# An antibody Fv against a bacterial DNA ligase protein

The starting design is an antibody Fv modelled against a bacterial NAD-dependent DNA ligase adenylation domain-containing protein, possibly just one domain of it.

Target: MTLDSFFVETVDQDLKERIKRLRSIMLINSCIYYEMNENVITDHAWQAFADELADIQNKHPDHVKINWFDQYFEGWDGTSGYNLPLRDPWVYGKAEQILRYHKKEMQNAV

Starting design: VH: EVQLVQSGAEVKKPGASVKVSCKASGYTFTDRYAYWVRQAPGQGLEWIGEIVLKSGETNFNEKFKSRATLTVDTSTSTAYLELSSLRSEDTAVYYCARGLGFAYWGQGTLVTVSS VL: DIQMTQSPSSLSASVGDRVTITCKASQNIISLVAWFQQKPGKAPKGLIYSASILQSGVPSRFSGSGSGTDFTLTISSLQPEDFATYYCQQGYDVPFTFGQGTKVEIK

Co-folded model of the target and the binder:
Amino acid sequence: MTLDSFFVETVDQDLKERIKRLRSIMLINSCIYYEMNENVITDHAWQAFADELADIQNKHPDHVKINWFDQYFEGWDGTSGYNLPLRDPWVYGKAEQILRYHKKEMQNAV
Amino acid sequence: EVQLVQSGAEVKKPGASVKVSCKASGYTFTDRYAYWVRQAPGQGLEWIGEIVLKSGETNFNEKFKSRATLTVDTSTSTAYLELSSLRSEDTAVYYCARGLGFAYWGQGTLVTVSS
Amino acid sequence: DIQMTQSPSSLSASVGDRVTITCKASQNIISLVAWFQQKPGKAPKGLIYSASILQSGVPSRFSGSGSGTDFTLTISSLQPEDFATYYCQQGYDVPFTFGQGTKVEIK
């Protein structure tokens, strides 16, 4: 592997990792909102992450096949999380975990 | 890709109102808000508020909420800021901004409030 | 409201210098910081959003880093056109607040 080949692979991986992270943020926080009727992040934060994900996926269509909820984010414009797979076992489990931690932090801050 | 052109400078007396326009040309995939920011002479940037372009829903910095009105005319692609009950401390350059991370800014509109 | 505190308030540097400007949020804002450049008499120009993503057309000598509460703007090799005032801004919650600015002056 040449140095140039390594840098190209690293940039490719960083972008795909960012997409995976953003998709996970959207899935988890949409589940918290729609399935659990709670909020962990602000609505503006949710929308900012949604817009970043939509922008990246629109500009880099060759990086969106990452085997991480690909079909649900195909053509996703960042307007709503309602139609995402919010009851997927991984999504729901992570949402419960994140919400439980959040509530513990709020309890300690009072 | 988005260009924002604001209305011209204004001189107002204390107690008056001002209405600044911001006409957009072009657009981006993720363009959801029109933002308003001001800058007093020699000072930093202060966010006034925002309007959701599709719905007209607004959010304000509490400092301005009682005196500021934001509207959008979708037929002309123009956003408006109206600020009432002007005081000398409202003298500033008023900017509109749009896009992800406030990517696009108007040229600014100087509003001078003097007796 | 979320306060954004920049350091330093001003600095003097020479062309070719590496310049760093820091910004601290009063609470966790994850990665939702933007950086702006402003020259006298001009509108601000977006440089970076989401802590590290360059806006379109911004030279690669600009970079951003950080998460949580601590964020950094770096200019790897200062150019004559980079003498300006720089602002950070949080995009986590309204009101969207700016740091007080950092003036970068020629030494």

Numbering is sequential along each chain. Binder residues carry HC (heavy chain) or LC (light chain), and all others are the target's. The Fv lies along the helix running from His44 to Asp55, with HC loops around Asp51 and LC loops against Thr42, Ala45, Phe49 and Glu52.

All structures and binding effects here are computed, not measured. Each design is compared with the parent, the best design so far.

## The central helix

What does HC p.Glu50Gln + p.Leu100Lys do, given that HC Glu50 hydrogen-bonds to His44 and HC Leu100 lies against Asp51 and Asp55? The model predicts a large loss. The lysine forms a salt bridge with Asp55, but the glutamine makes no stable contact. Histidine may need a charged partner here more than Asp55 does.

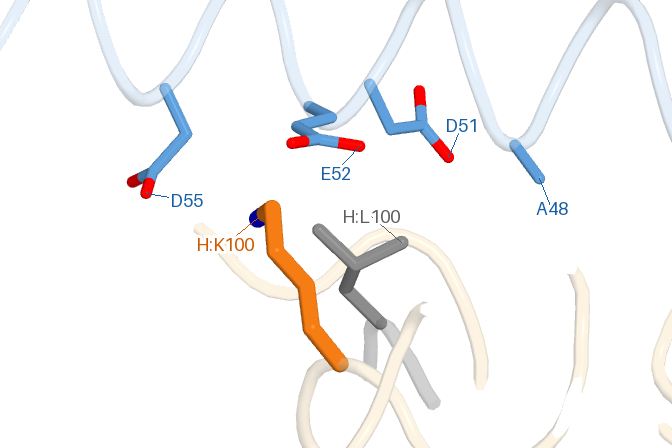
HC p.Leu100Lys near Asp51 and Asp55, with the old side chain gray, the new one orange and target residues blue. Only one of the repeated predictions is pictured each time, with dashes for its possible hydrogen bonds; the text follows the consensus of the predictions, so the two can differ.

LC Leu32 covers Ala45, Ala48 and Phe49, while LC Phe96 touches His44. How does LC p.Leu32Trp + p.Phe96Thr fare? It is predicted to bind much more weakly. Despite new contacts elsewhere, the tryptophan misses Ala45 and the threonine leaves His44. One may be too bulky and the other too short.

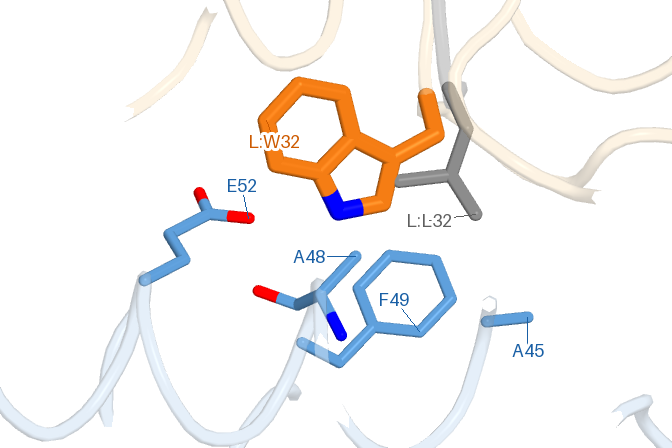
LC p.Leu32Trp beside Ala45, Ala48 and Phe49.

What if HC p.Glu50Ser + p.Leu100His replaces the glutamate on His44 and the leucine on Asp51 and Asp55? This is a far poorer predicted binder. The histidine contacts Ala48, Asp51 and Glu52, but the serine loses His44. That missing hydrogen bond is again a suspect, though HC position 100 also changes both times.

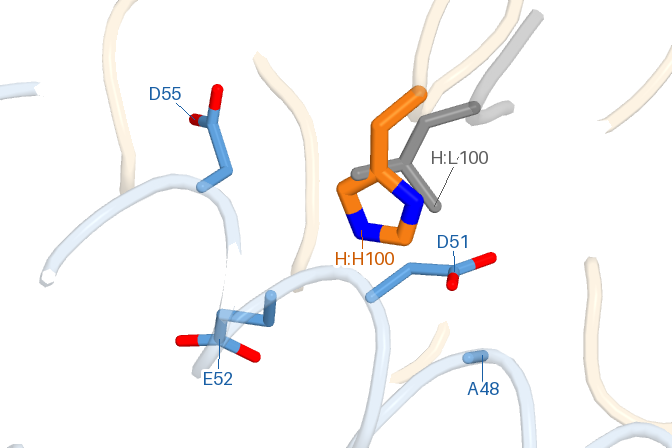
HC p.Leu100His with Ala48, Asp51, Glu52 and Asp55.

## The Thr42 loop and the interface rim

LC Tyr92 rests on Thr42 and Ala45, its backbone hydrogen-bonded to Thr42, which LC Asp93 also touches. What follows from LC p.Tyr92Phe + p.Asp93Tyr? The design is far less likely to bind, by the model. No reliable pose emerges, so contacts cannot show whether the lost hydroxyl, lost charge or added bulk matters.

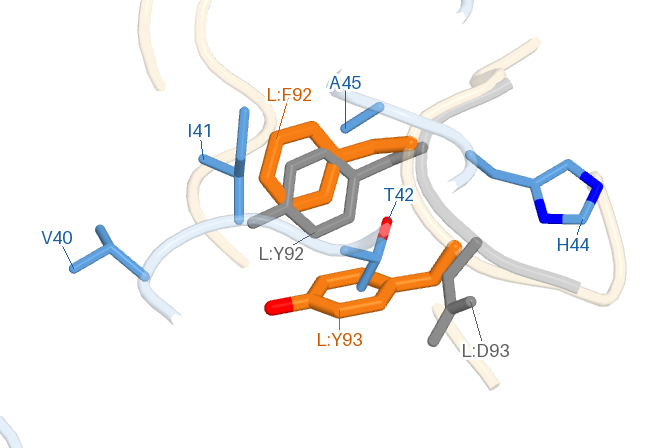
LC p.Tyr92Phe + p.Asp93Tyr near Thr42, His44 and Ala45.

How does LC p.Tyr92Phe + p.Asp93Ser, changing the same two neighbors of Thr42, compare with the parent? It too brings a large predicted loss and an uncertain pose. Serine is small, so bulk alone probably cannot explain both results. The tyrosine hydroxyl or the aspartate may support this loop.

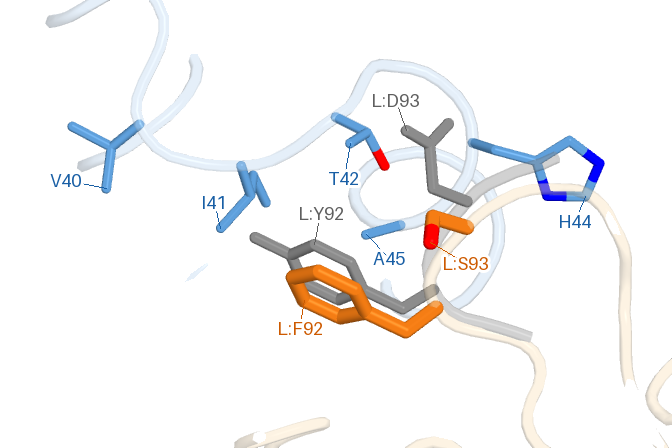
LC p.Tyr92Phe + p.Asp93Ser near Ile41, Thr42 and Ala45.

HC Thr30 touches Asp51, and LC Ile53 lies on Arg18 and Glu52. What comes of HC p.Thr30Ser + LC p.Ile53Leu? Predicted binding is about the same, and the parent stays. The serine hydrogen-bonds to Asp55, while the leucine keeps both neighbors. These similar side chains seem to do equivalent work.

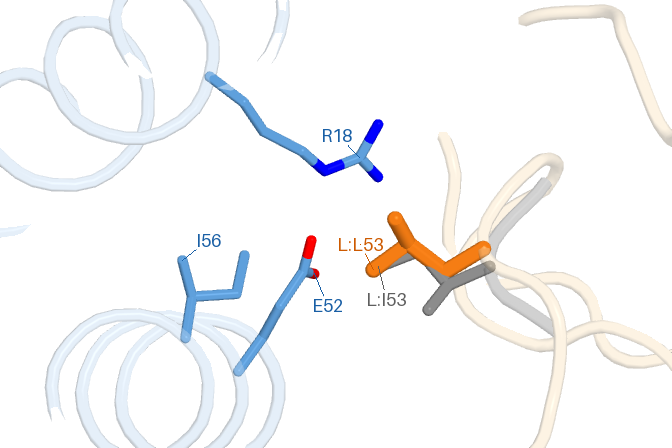
LC p.Ile53Leu beside Arg18 and Glu52.

What about HC p.Tyr33Thr + LC p.Tyr92Met, where the HC tyrosine only grazes His44 and Gln47 and the LC tyrosine covers Thr42 and Ala45? The pair is predicted to weaken binding greatly. The model cannot place the Fv with confidence. Flexible methionine may be a poor substitute for a ring, but either mutation could be responsible.

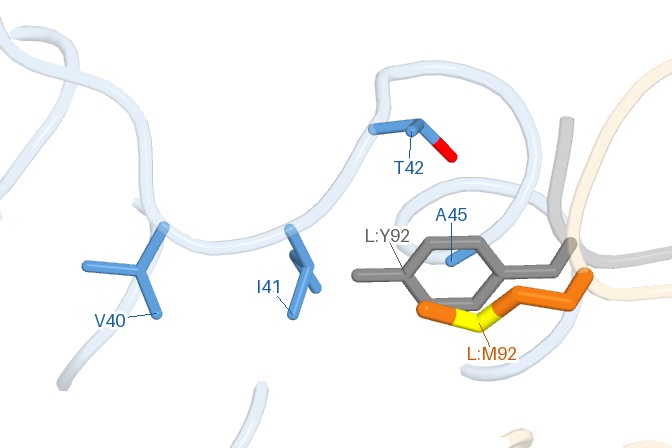
LC p.Tyr92Met near Ile41, Thr42 and Ala45.

HC Phe29 sits against Ala54 and Asp77, and LC Ser52 just brushes Arg18. What is the effect of HC p.Phe29Tyr + LC p.Ser52Thr? Predicted binding hardly changes, so neither is kept. The tyrosine touches Ala54 and Asn58, and the threonine remains peripheral. The rim apparently has room for these small additions.

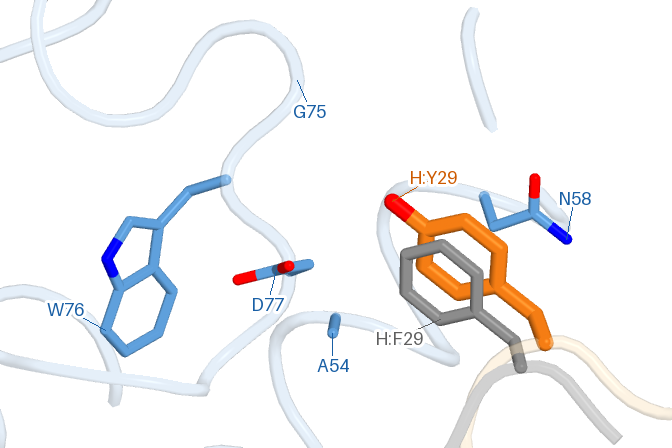
HC p.Phe29Tyr among Ala54, Asn58 and Asp77.

What happens with LC p.Tyr92Trp + p.Phe96Leu, replacing the rings on Thr42 and Ala45 and on His44, respectively? The design is predicted to bind more tightly and becomes the parent. The tryptophan keeps the tyrosine's contacts, reaches Ile41 and Phe49, and adds a hydrogen bond between its backbone and that of Ala45. The leucine still touches His44, to which the LC Gly91 backbone now hydrogen-bonds. The broader ring plausibly seats the loop better, though the leucine may contribute.

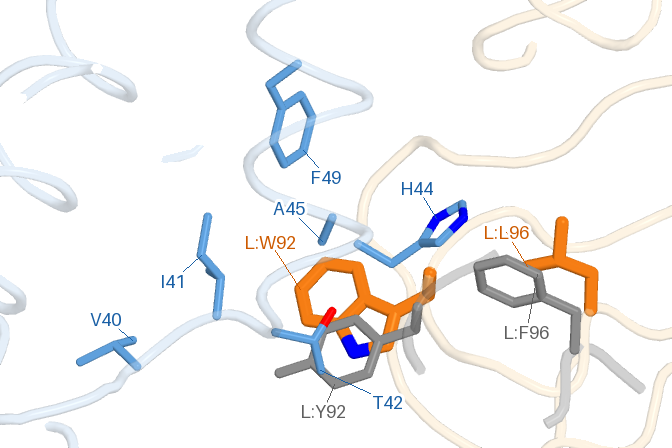
LC p.Tyr92Trp + p.Phe96Leu with Ile41, Thr42, His44, Ala45 and Phe49.

## The charged patches and neighboring loops

In this parent, HC Tyr33 touches Gln47 and LC Ser50 hydrogen-bonds to Glu52. How does HC p.Tyr33Leu + LC p.Ser50Asp fare? It gives a predicted gain, and both mutations carry forward. The leucine has no lasting target contact, whereas the aspartate forms a salt bridge with Arg21. That attraction may outweigh repulsion from nearby Glu52, although other contacts shift too, including a new hydrogen bond from HC Thr30 to Asp55.

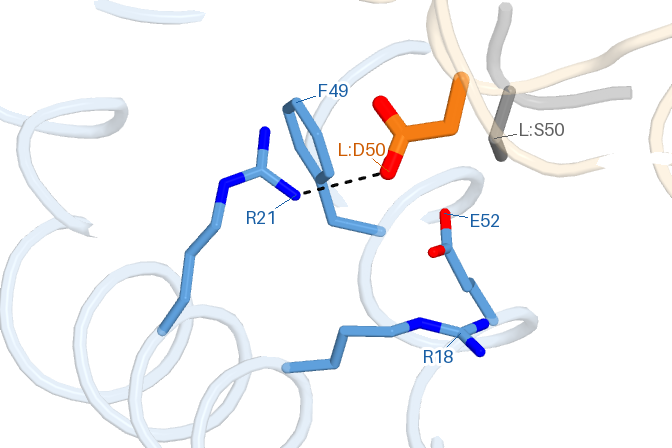
LC p.Ser50Asp with Arg18, Arg21 and Glu52.

HC Arg32 touches Gln47 and forms a salt bridge with Asp51, while HC Glu50 holds His44. What does HC p.Arg32His + p.Glu50Val do? It makes a much poorer predicted binder. The Fv adopts another pose, with the histidine on His102 and Met106 and the valine on Ala109. Removing both charged anchors probably undermines the original placement.

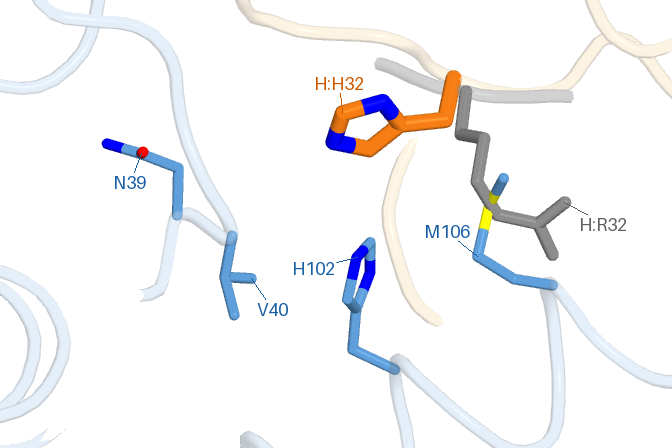
HC p.Arg32His with Val40, His102 and Met106, the old binder laid onto the new pose.

LC Ile30 now contacts Leu3, Asp4, Phe7 and Phe49, and LC Trp92 covers Ile41, Thr42 and Ala45. What follows from LC p.Ile30Tyr + p.Trp92Tyr? Predicted binding is essentially level, and the parent stands. LC Tyr30 trades the isoleucine's neighbors for Ile41. LC Tyr92 keeps the tryptophan's contacts and hydrogen-bonds to the Val40 backbone, perhaps offsetting the lost packing.

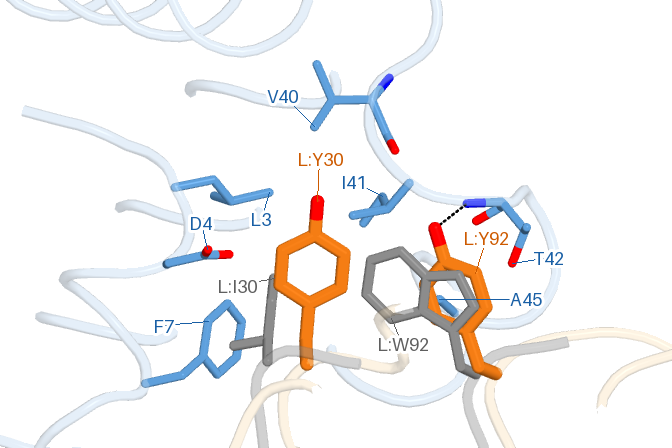
LC p.Ile30Tyr + p.Trp92Tyr with Leu3, Phe7, Val40, Ile41 and Thr42.

What about HC p.Phe29Thr + LC p.Asp50Ala, replacing the ring on Ala54 and Asn58 and the partner of Arg21? The design is much less likely to bind, by the model. Both new side chains make only glancing contact, and LC Ser31 also loses its hydrogen bond to Arg21. Giving up the salt bridge probably outweighs any relief near Glu52, but the missing ring could matter too.

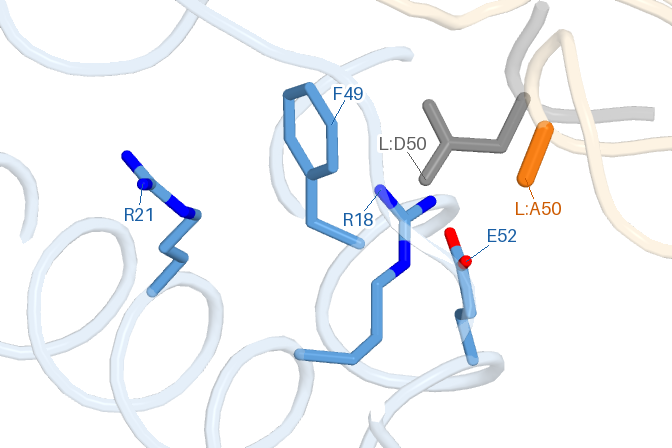
LC p.Asp50Ala near Arg18, Arg21 and Glu52.

LC Asn28 hydrogen-bonds to Asp4, as the LC Gly91 backbone does to His44. What comes of LC p.Asn28Trp + p.Gly91Lys? A large loss is predicted. The tryptophan finds no stable partner, and the lysine's backbone bonds to distant Arg87, indicating a displaced Fv. A long side chain may not fit where glycine sits.

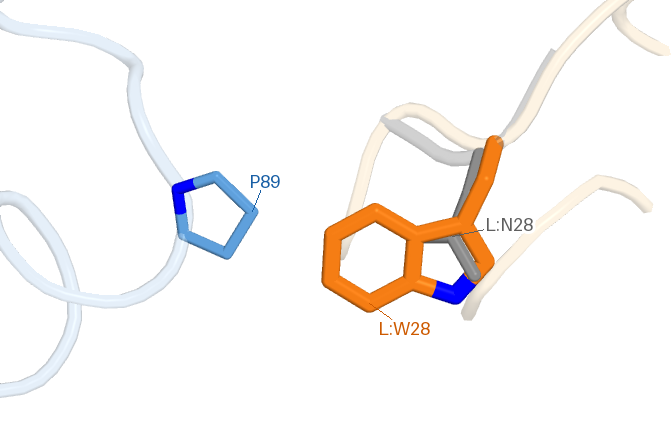
LC p.Asn28Trp with Pro89, the old binder laid onto the new pose.

HC Phe29 lies on Ala54 and Asn58, and LC Val94 on His44. How does HC p.Phe29Arg + LC p.Val94Tyr compare? It is predicted to bind far more weakly. The arginine hydrogen-bonds to Asn58 and the tyrosine to the His44 backbone, but the packing on Ala54 and Leu3 and the LC Ser67 bond to Asp4 disappear. The new bonds may come at the cost of overall fit.

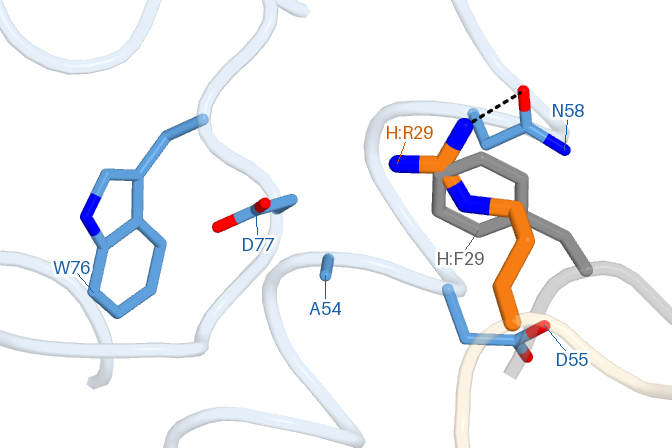
HC p.Phe29Arg near Ala54, Asp55 and Asn58.

## The whole interface

The best design carries HC p.Tyr33Leu + LC p.Ser50Asp + LC p.Tyr92Trp + LC p.Phe96Leu. It is a far better predicted binder than the start, with a confidently modelled interface.

Final design: VH: EVQLVQSGAEVKKPGASVKVSCKASGYTFTDRLAYWVRQAPGQGLEWIGEIVLKSGETNFNEKFKSRATLTVDTSTSTAYLELSSLRSEDTAVYYCARGLGFAYWGQGTLVTVSS VL: DIQMTQSPSSLSASVGDRVTITCKASQNIISLVAWFQQKPGKAPKGLIYDASILQSGVPSRFSGSGSGTDFTLTISSLQPEDFATYYCQQGWDVPLTFGQGTKVEIK

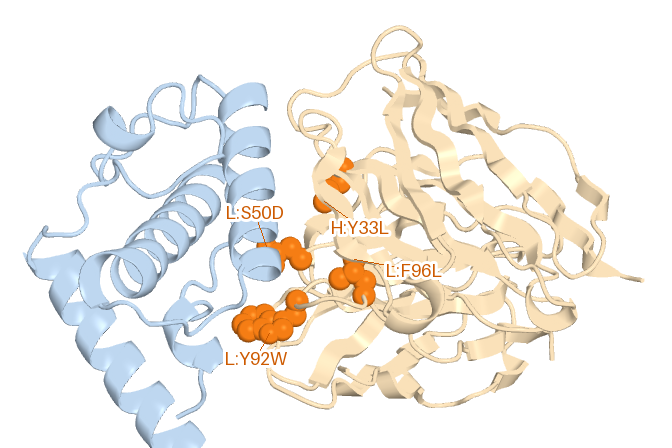
The final complex, target pale blue and binder pale orange, with side chains that differ from the start as orange spheres.

Because mutations come in pairs, preferences at single positions remain inferences. The predictions favor three charged anchors: HC Glu50 for His44, HC Arg32 for Asp51 and LC Asp50 for Arg21. They also favor tryptophan or tyrosine at LC 92, over Ile41, Thr42 and Ala45, flanked by LC Gly91 and LC Asp93. Moderate hydrophobic side chains suit LC 32, LC 94, LC 96 and HC 100, and an aromatic ring suits HC 29 beside Ala54.

Conservative changes at HC 30, LC 52 and LC 53 appear tolerated. The predictions argue against removing the anchors, placing phenylalanine or methionine at LC 92, or adding bulk at LC 32, LC 91 and LC 94, even when a new hydrogen bond appears.